# Side-chain substitutions in a minibinder against bacterio-opsin linked product

The starting design is a 69-residue helical minibinder that lays its second and third helices against the target, bacterio-opsin linked product. Every structure here, and every gain, loss or tie, is computed rather than measured.

Target sequence: MSDEEPEPGDEPSAAGADPFAASDAVVVAADPESVFAFLDDPANHAAITPGLTDVRDVEPLANGGKRLSYTYRMAGIGIDGEIVQTVHEPPERHAFELRGRLTGTIDLRLDPVDGGTKLTYAATYDLPENALTRVGAPVIRRFNERQLRAALENVAAEFGAGE

Starting design: SPEEVRRNPSYRRYKRLLDEEVRKLERNLAEAEADGDEEAASRARFKIKVARFILLNLYQFIKEELESQ

Folding the sequences together gives this model.
């Protein structure tokens, strides 16, 4: 990392070709209120996110959302961080800031559709531009896309027929 | 096949570059620790974790690239 961590209010905007941005969607067989309530529980959110463990220090925020600490683990490699829910607008939207060494934004939007809810999950991660991230960007991007798809399918499975 | 991935020129090049970056970061960490610079040490440790994360996933990335051809 060539610079200090971003200060609140000084975040740069991500550009369209950012190798650390991903978005995907799934239709969940439940109404937006049910899907939102499920995801609004940090334990449920961790359960559907592969690698997300050790949710701790959960504190309520004035907007009805939460802040918490987490560990993200992949095959024994752990990254600790903090999540702050910056948007909490039931039943249609909640968004989180990632804080600590890994920074970024996660935005979940819930739209009513035929058959239930279209859940759109968008993630942007801030990593320093250097030799490490330039060499590894395609690997990180592919991994993030796979994890995002898996998380969306896990949410859909919680509400699918035959559950 | 595992051998096909490991012989792939892109796999070999990426792995070499990432291994070299890890070695550089390990030297940076050792220097920060010797200087008592805990913020620099913390930054180096995080970058090492990211590099190892990339290395862990490099095999699967190249495997998928070969399968999409």
């Amino acid at each position: 990392m060539s610079d200090e961590e971003p200060e609140p209010g000084d975040e740069p905007s991500a550009a369209g070709a950012d190798p650390f941005a991903a978005s995907d969607a799934v239709v969940v067989a439940a109404d937006p209120e049910s899907v939102f309530a499920f995801l609004d529980d940090p334990a449920n959110h961790a359960a559907i996110t592969p690698g997300l463990t050790d949710v701790r220090d959960v504190e309520p925020l004035a907007n009805g959302g939460k802040r918490l600490s987490y560990t993200y683990r992949m095959a024994g490699i752990g990254i600790d961080g903090e999540i702050v829910q910056t948007v909490h607008e039931p039943p249609e939207r909640h968004a989180f800031e990632l804080r600590g060494r890994l920074t970024g934004t996660i935005d979940l939007r819930l739209d009513p559709v035929d058959g239930g809810t279209k859940l759109t999950y968008a993630a942007t991660y801030d990593l320093p531009e250097n030799a490490l991230t330039r060499v590894g960007a395609p690997v990180i991007r592919r991994f993030n896309e796979r994890q995002l798809r898996a998380a969306l399918e896990n949410v859909a499975a919680e509400f699918g027929a035959g559950e | 096949s595992p051998e096909e991935v490991r012989r792939n020129p892109s796999y070999r090049r990426y792995k070499r570059l990432l291994d070299e970056e890890v070695r550089k970061l390990e030297r940076n960490l050792a220097e920060a620790e010797a200087d008592g610079d805990e913020e620099a040490a913390s930054r180096a440790r995080f970058k090492i974790k990211v590099a190892r994360f990339i290395l862990l996933n490099l095999y699967q990335f190249i495997k998928e690239e070969l399968e999409s051809q």

Helix 3 of the binder presents F46, V50, A51, F53, I54, L56 and F61 to a largely nonpolar surface, built from target strand residues M74, I77 and I79, nearby loops and the helical stretch from L132 to F143. At one end, binder E39 and S42 meet target R101; at the other, binder E64 and E65 meet target R142. Helix 2 lies alongside, over target L132 and V135. Each design makes one substitution in the current lead, which is initially this sequence.

1. Computed for F61V: weaker binding to the target. The phenylalanine, late in helix 3, rests against target P138, V139 and R142. Valine is shorter and less suited to a helix, so it probably cannot cover that patch, though the variant cannot be placed reliably enough to check. F61 stays.

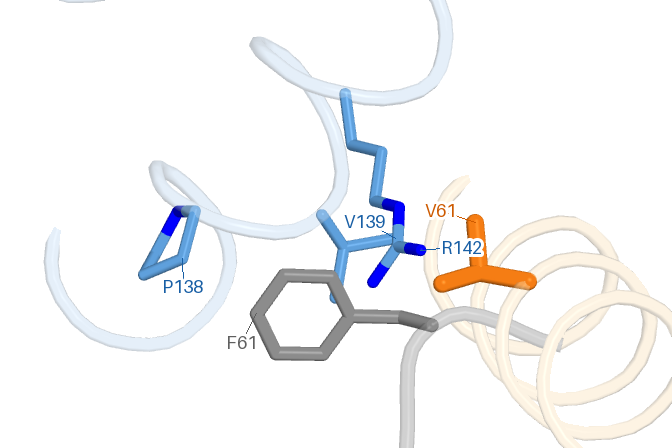
F61V beside target P138, V139 and R142, with the old side chain in gray, the new one in orange and target residues in blue. Each close-up shows one of several predicted models, with close polar atoms joined by dashes; the text follows the consensus of the predictions, so the two can differ.

2. The short version for E64V: likely much worse binding. Near the end of helix 3, the glutamate forms salt bridges with target R142 and R146. No dependable arrangement emerges for the variant, but valine has no charge to offer those arginines, which plausibly explains the loss. The glutamate is kept.

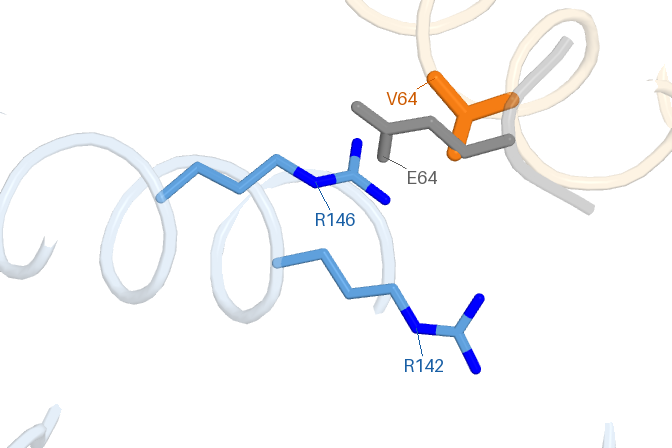
E64V with target R142 and R146.

3. With L56I, the binder may well bind the target more avidly. Leucine at this helix 3 position contacts target I77; isoleucine keeps that contact and adds target A75, while binder K49 also settles against I77. The two side chains are the same size, so the branching presumably fits this edge of the site better. This design becomes the current lead.

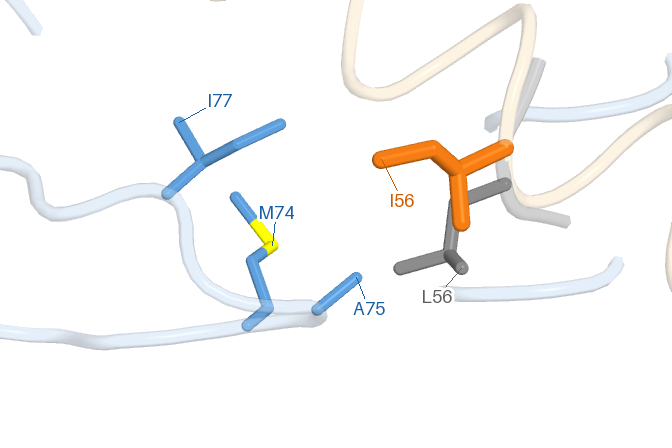
L56I alongside target M74, A75 and I77.

4. Effect on affinity, Y14F: none expected. The tyrosine on helix 2 leans on target V135, which phenylalanine only grazes. Neither the hydroxyl nor the closeness of that contact seems to count for much here, and the current lead keeps Y14.

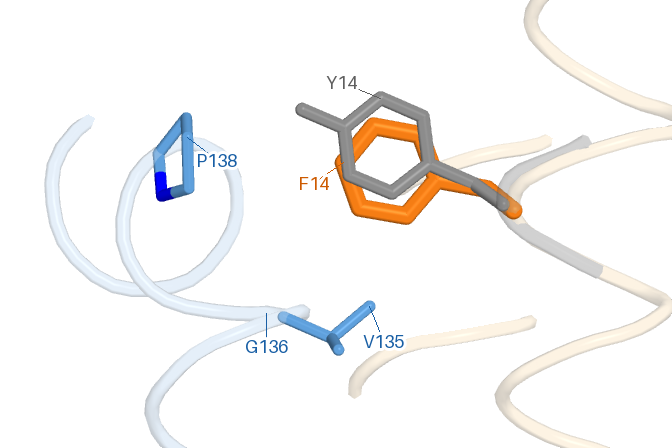
Y14F near target V135, G136 and P138.

5. Computed for R43E: essentially unaltered binding to the target. Both side chains sit on helix 3 at the fringe of target R101. Reversing the charge beside an arginine looks attractive, and binder E39 does gain a backbone hydrogen bond to R101, but position 43 may be too peripheral to matter. The substitution is set aside.

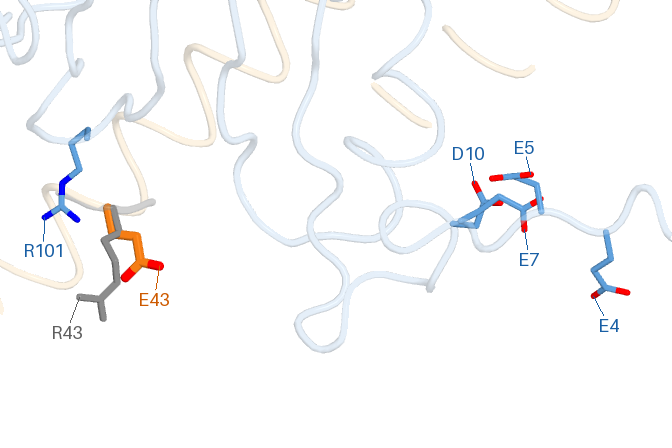
R43E with target R101, E4, E5, E7 and D10.

6. The short version for F53A: likely far worse binding. In the middle of helix 3, the ring touches target M74 and F143, spanning the strand and helical sides of the site. The variant has no trustworthy placement, but a methyl group would presumably leave most of that space empty. F53 remains.

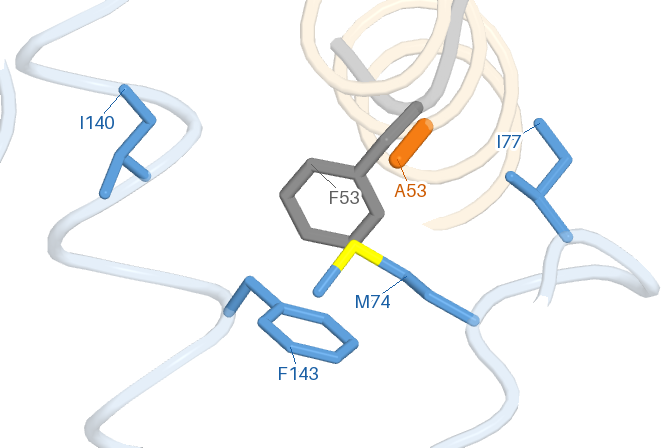
F53A among target M74, I77, I140 and F143.

7. With F46I, the binder may well bind the target far less avidly. This helix 3 phenylalanine nestles against target I79, R101 and L102. How the variant sits is uncertain. Isoleucine is also hydrophobic, so the loss suggests a need for the ring's reach or flat face. The current lead is unchanged.

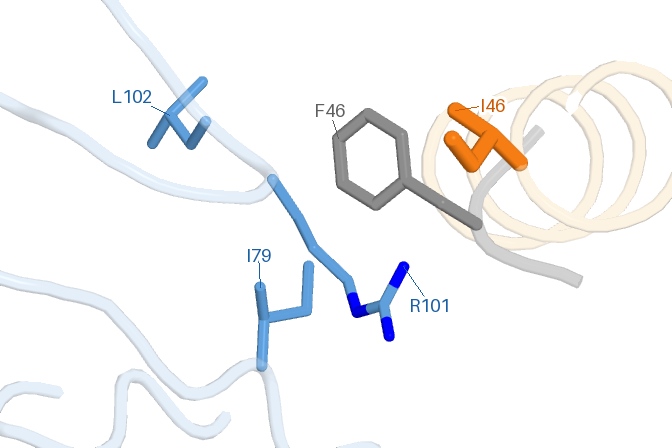
F46I facing target I79, R101 and L102.

8. Effect on affinity, N28E: none expected. Neither asparagine nor glutamate at this helix 2 position keeps up any contact with the target, so the added charge apparently has no partner. It is not carried forward.

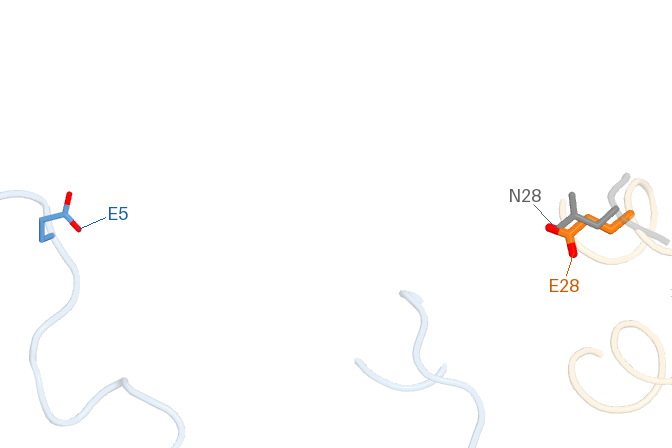
N28E shown with target E5.

9. Computed for F61G: weaker binding to the target. In the current lead, the ring lies against target V139, R142, F143 and R146, whereas glycine makes no lasting contact and may also loosen the helix. Together with the valine result, this points to a need for bulk, and F61 is retained.

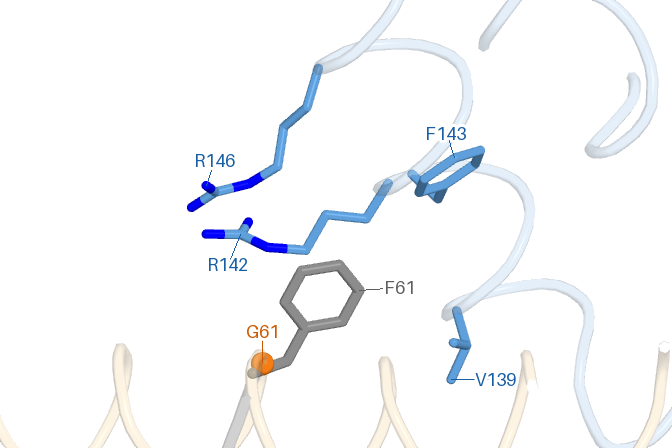
F61G beside target V139, R142, F143 and R146.

10. The short version for F53L: likely much worse binding. Leucine still meets target M74, but it contacts target I77 and I79 in place of F143. It thus engages only the strand side, which suggests that extra aliphatic contact there cannot replace the ring-to-ring contact with the target's helix. The design is dropped.

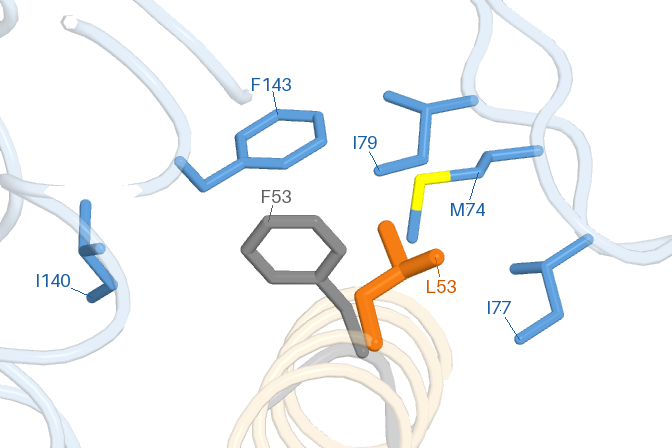
F53L among target M74, I77, I79, I140 and F143.

11. With F53H, the binder may well hold the target far less tightly. The variant cannot be positioned with confidence, so its contacts are unknown. Histidine keeps a flat ring, but a smaller, polar one that is probably a poor partner for target M74 and F143. Alanine, leucine and histidine together imply that size, shape and hydrophobicity all matter, and phenylalanine stays.

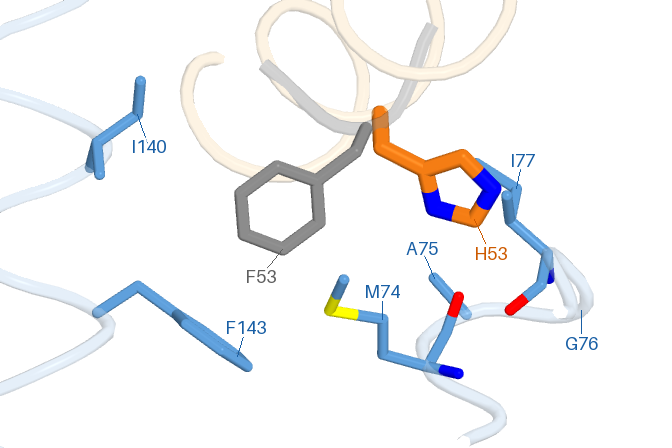
F53H laid onto the earlier design's pose, with target M74, A75, G76, I77, I140 and F143.

12. Effect on affinity, S42Q: none expected. The serine, early in helix 3, hydrogen-bonds to target R101, which glutamine merely brushes. Meanwhile binder F46 picks up target L127. Either the changes offset each other or the hydrogen bond is worth little. The current lead keeps S42.

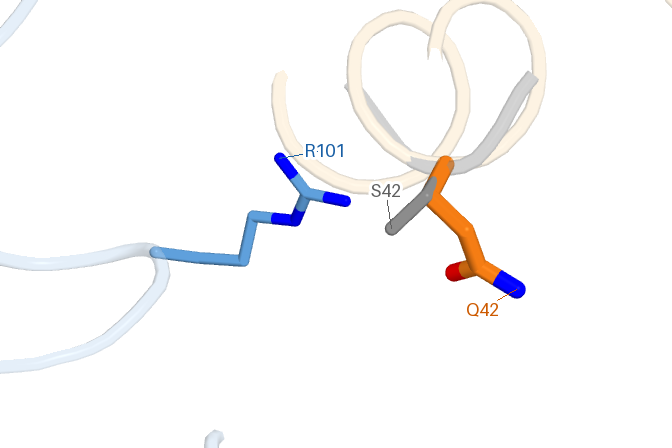
S42Q next to target R101.

13. Computed for L58A: tighter binding to the target. The helix 3 leucine presses on target V139; alanine scarcely reaches it, and binder Y14 now contacts that valine. Trimming the side chain may let helix 2 settle more comfortably against the target. This design, carrying L56I/L58A, becomes the current lead.

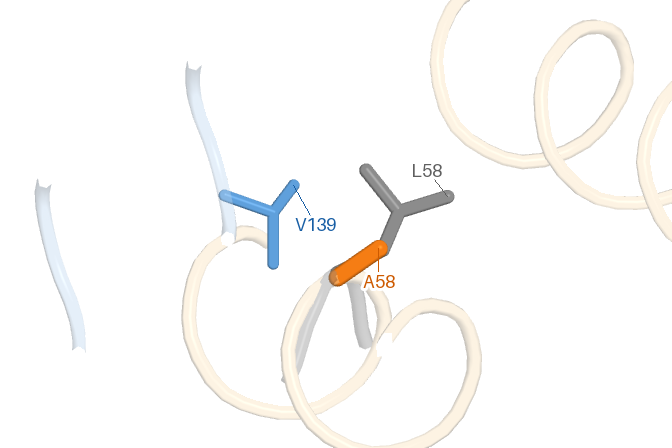
L58A opposite target V139.

14. The short version for E65I: likely far worse binding. This glutamate near the end of helix 3 only skims target R142 in the current lead, and isoleucine makes no sustained contact. The larger change is a turn away, where binder F61 loses target V139, F143 and R146. A β-branched, uncharged residue may unsettle the helix end or weaken its attraction to the arginines. E65 is kept.

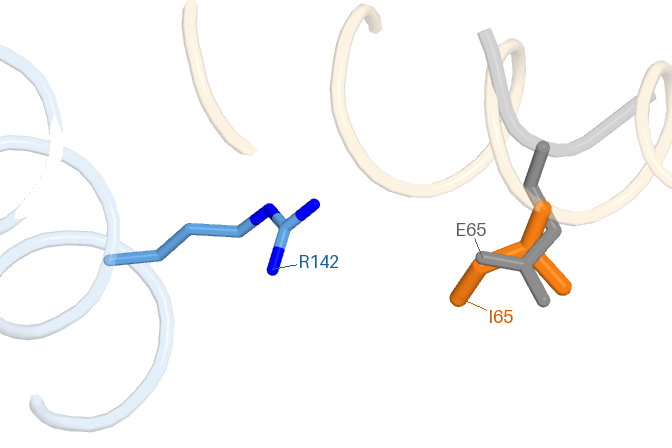
E65I near target R142.

15. With A51Q, the binder may well bind the target less avidly. The helix 3 alanine sits against target L132. Glutamine keeps that contact and hydrogen-bonds to target N130, and binder F46 gains target P128, but binder V50 and I54 both lose L132. The longer side chain seems to disturb nonpolar packing worth more than the new contacts, so A51 stays.

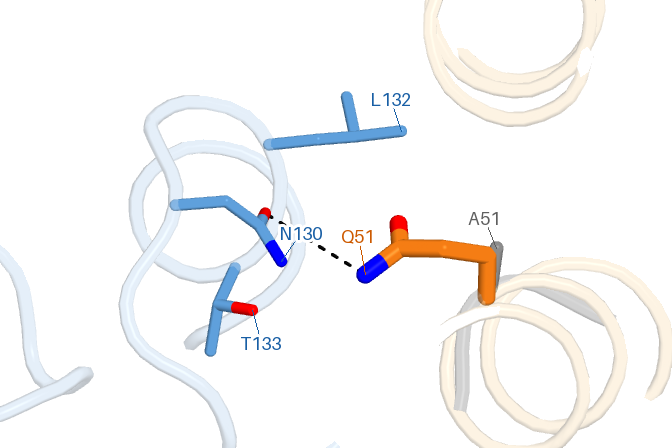
A51Q with target N130, L132 and T133.

16. Predicted effect on affinity, L18F: beneficial. From helix 2, leucine hardly reaches target L132 in the current lead, whereas phenylalanine rests against it. Its neighbors adjust: binder R13 gains target V135, binder L17 gains L132, and binder E21 shifts from L132 to target N130. Binder V50 and A51 let go of L132, so helix 2 appears to take over much of its burial. The current lead is now L18F/L56I/L58A.

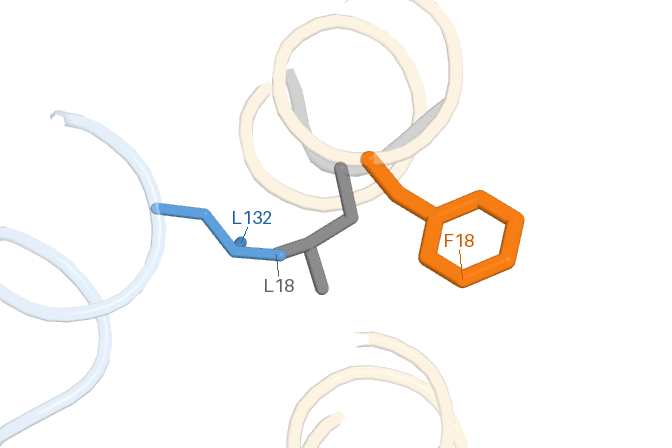
L18F beside target L132.

17. Computed for R52S: practically unaltered binding to the target. The helix 3 arginine lies along target I77, with which serine makes only glancing contact. That packing appears dispensable, perhaps because binder K49 also covers I77. The substitution is not adopted.

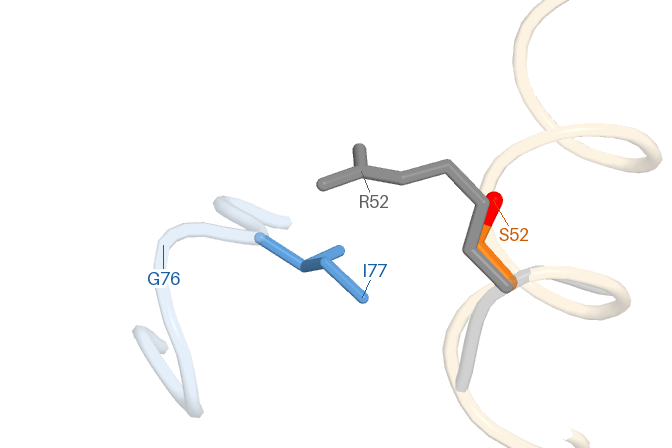
R52S alongside target G76 and I77.

The best design overall is design 16, L18F/L56I/L58A. It is predicted to bind far better than the starting design, and its interface is modelled with confidence.

Final sequence: SPEEVRRNPSYRRYKRLFDEEVRKLERNLAEAEADGDEEAASRARFKIKVARFILINAYQFIKEELESQ

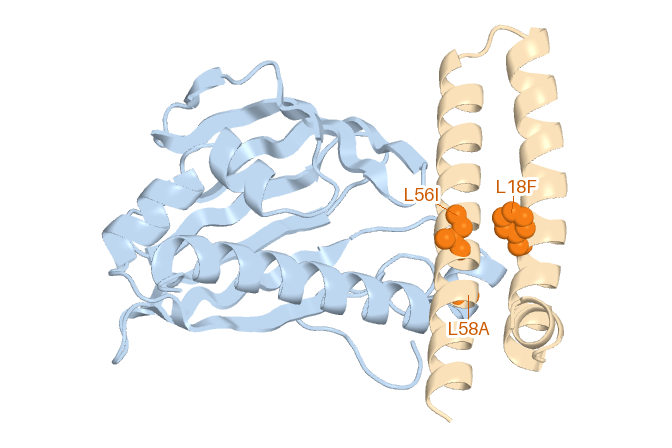
The whole final complex, with the target in pale blue, the binder in pale orange and the side chains changed by L18F/L56I/L58A as orange spheres.

The predictions favor a binder whose third helix carries three phenylalanines: F46 against target I79, R101, L102 and P128, F53 between target M74 and F143, and F61 on the target helix from V139 to R146. Every replacement tried for these rings lowers predicted binding, most severely at 46 and 53. The models also favor an acidic helix end, with binder E64 pairing with target R142 and R146, and glutamate over isoleucine at 65 despite its scant direct contact.

Around these anchors, the preference is for a close nonpolar fit: isoleucine at binder position 56 beside target A75, phenylalanine at 18 over target L132, and alanine at both 51 and 58, where the larger residues compared do less well. Binder positions 14, 28, 42, 43 and 52 each tolerate the one alternative tried, without predicted gain. The changes to avoid are shrinking the anchoring rings, putting a polar ring at 53, exchanging the glutamates at 64 and 65 for branched hydrophobic residues, and adding a hydrogen bond at the expense of packing around target L132.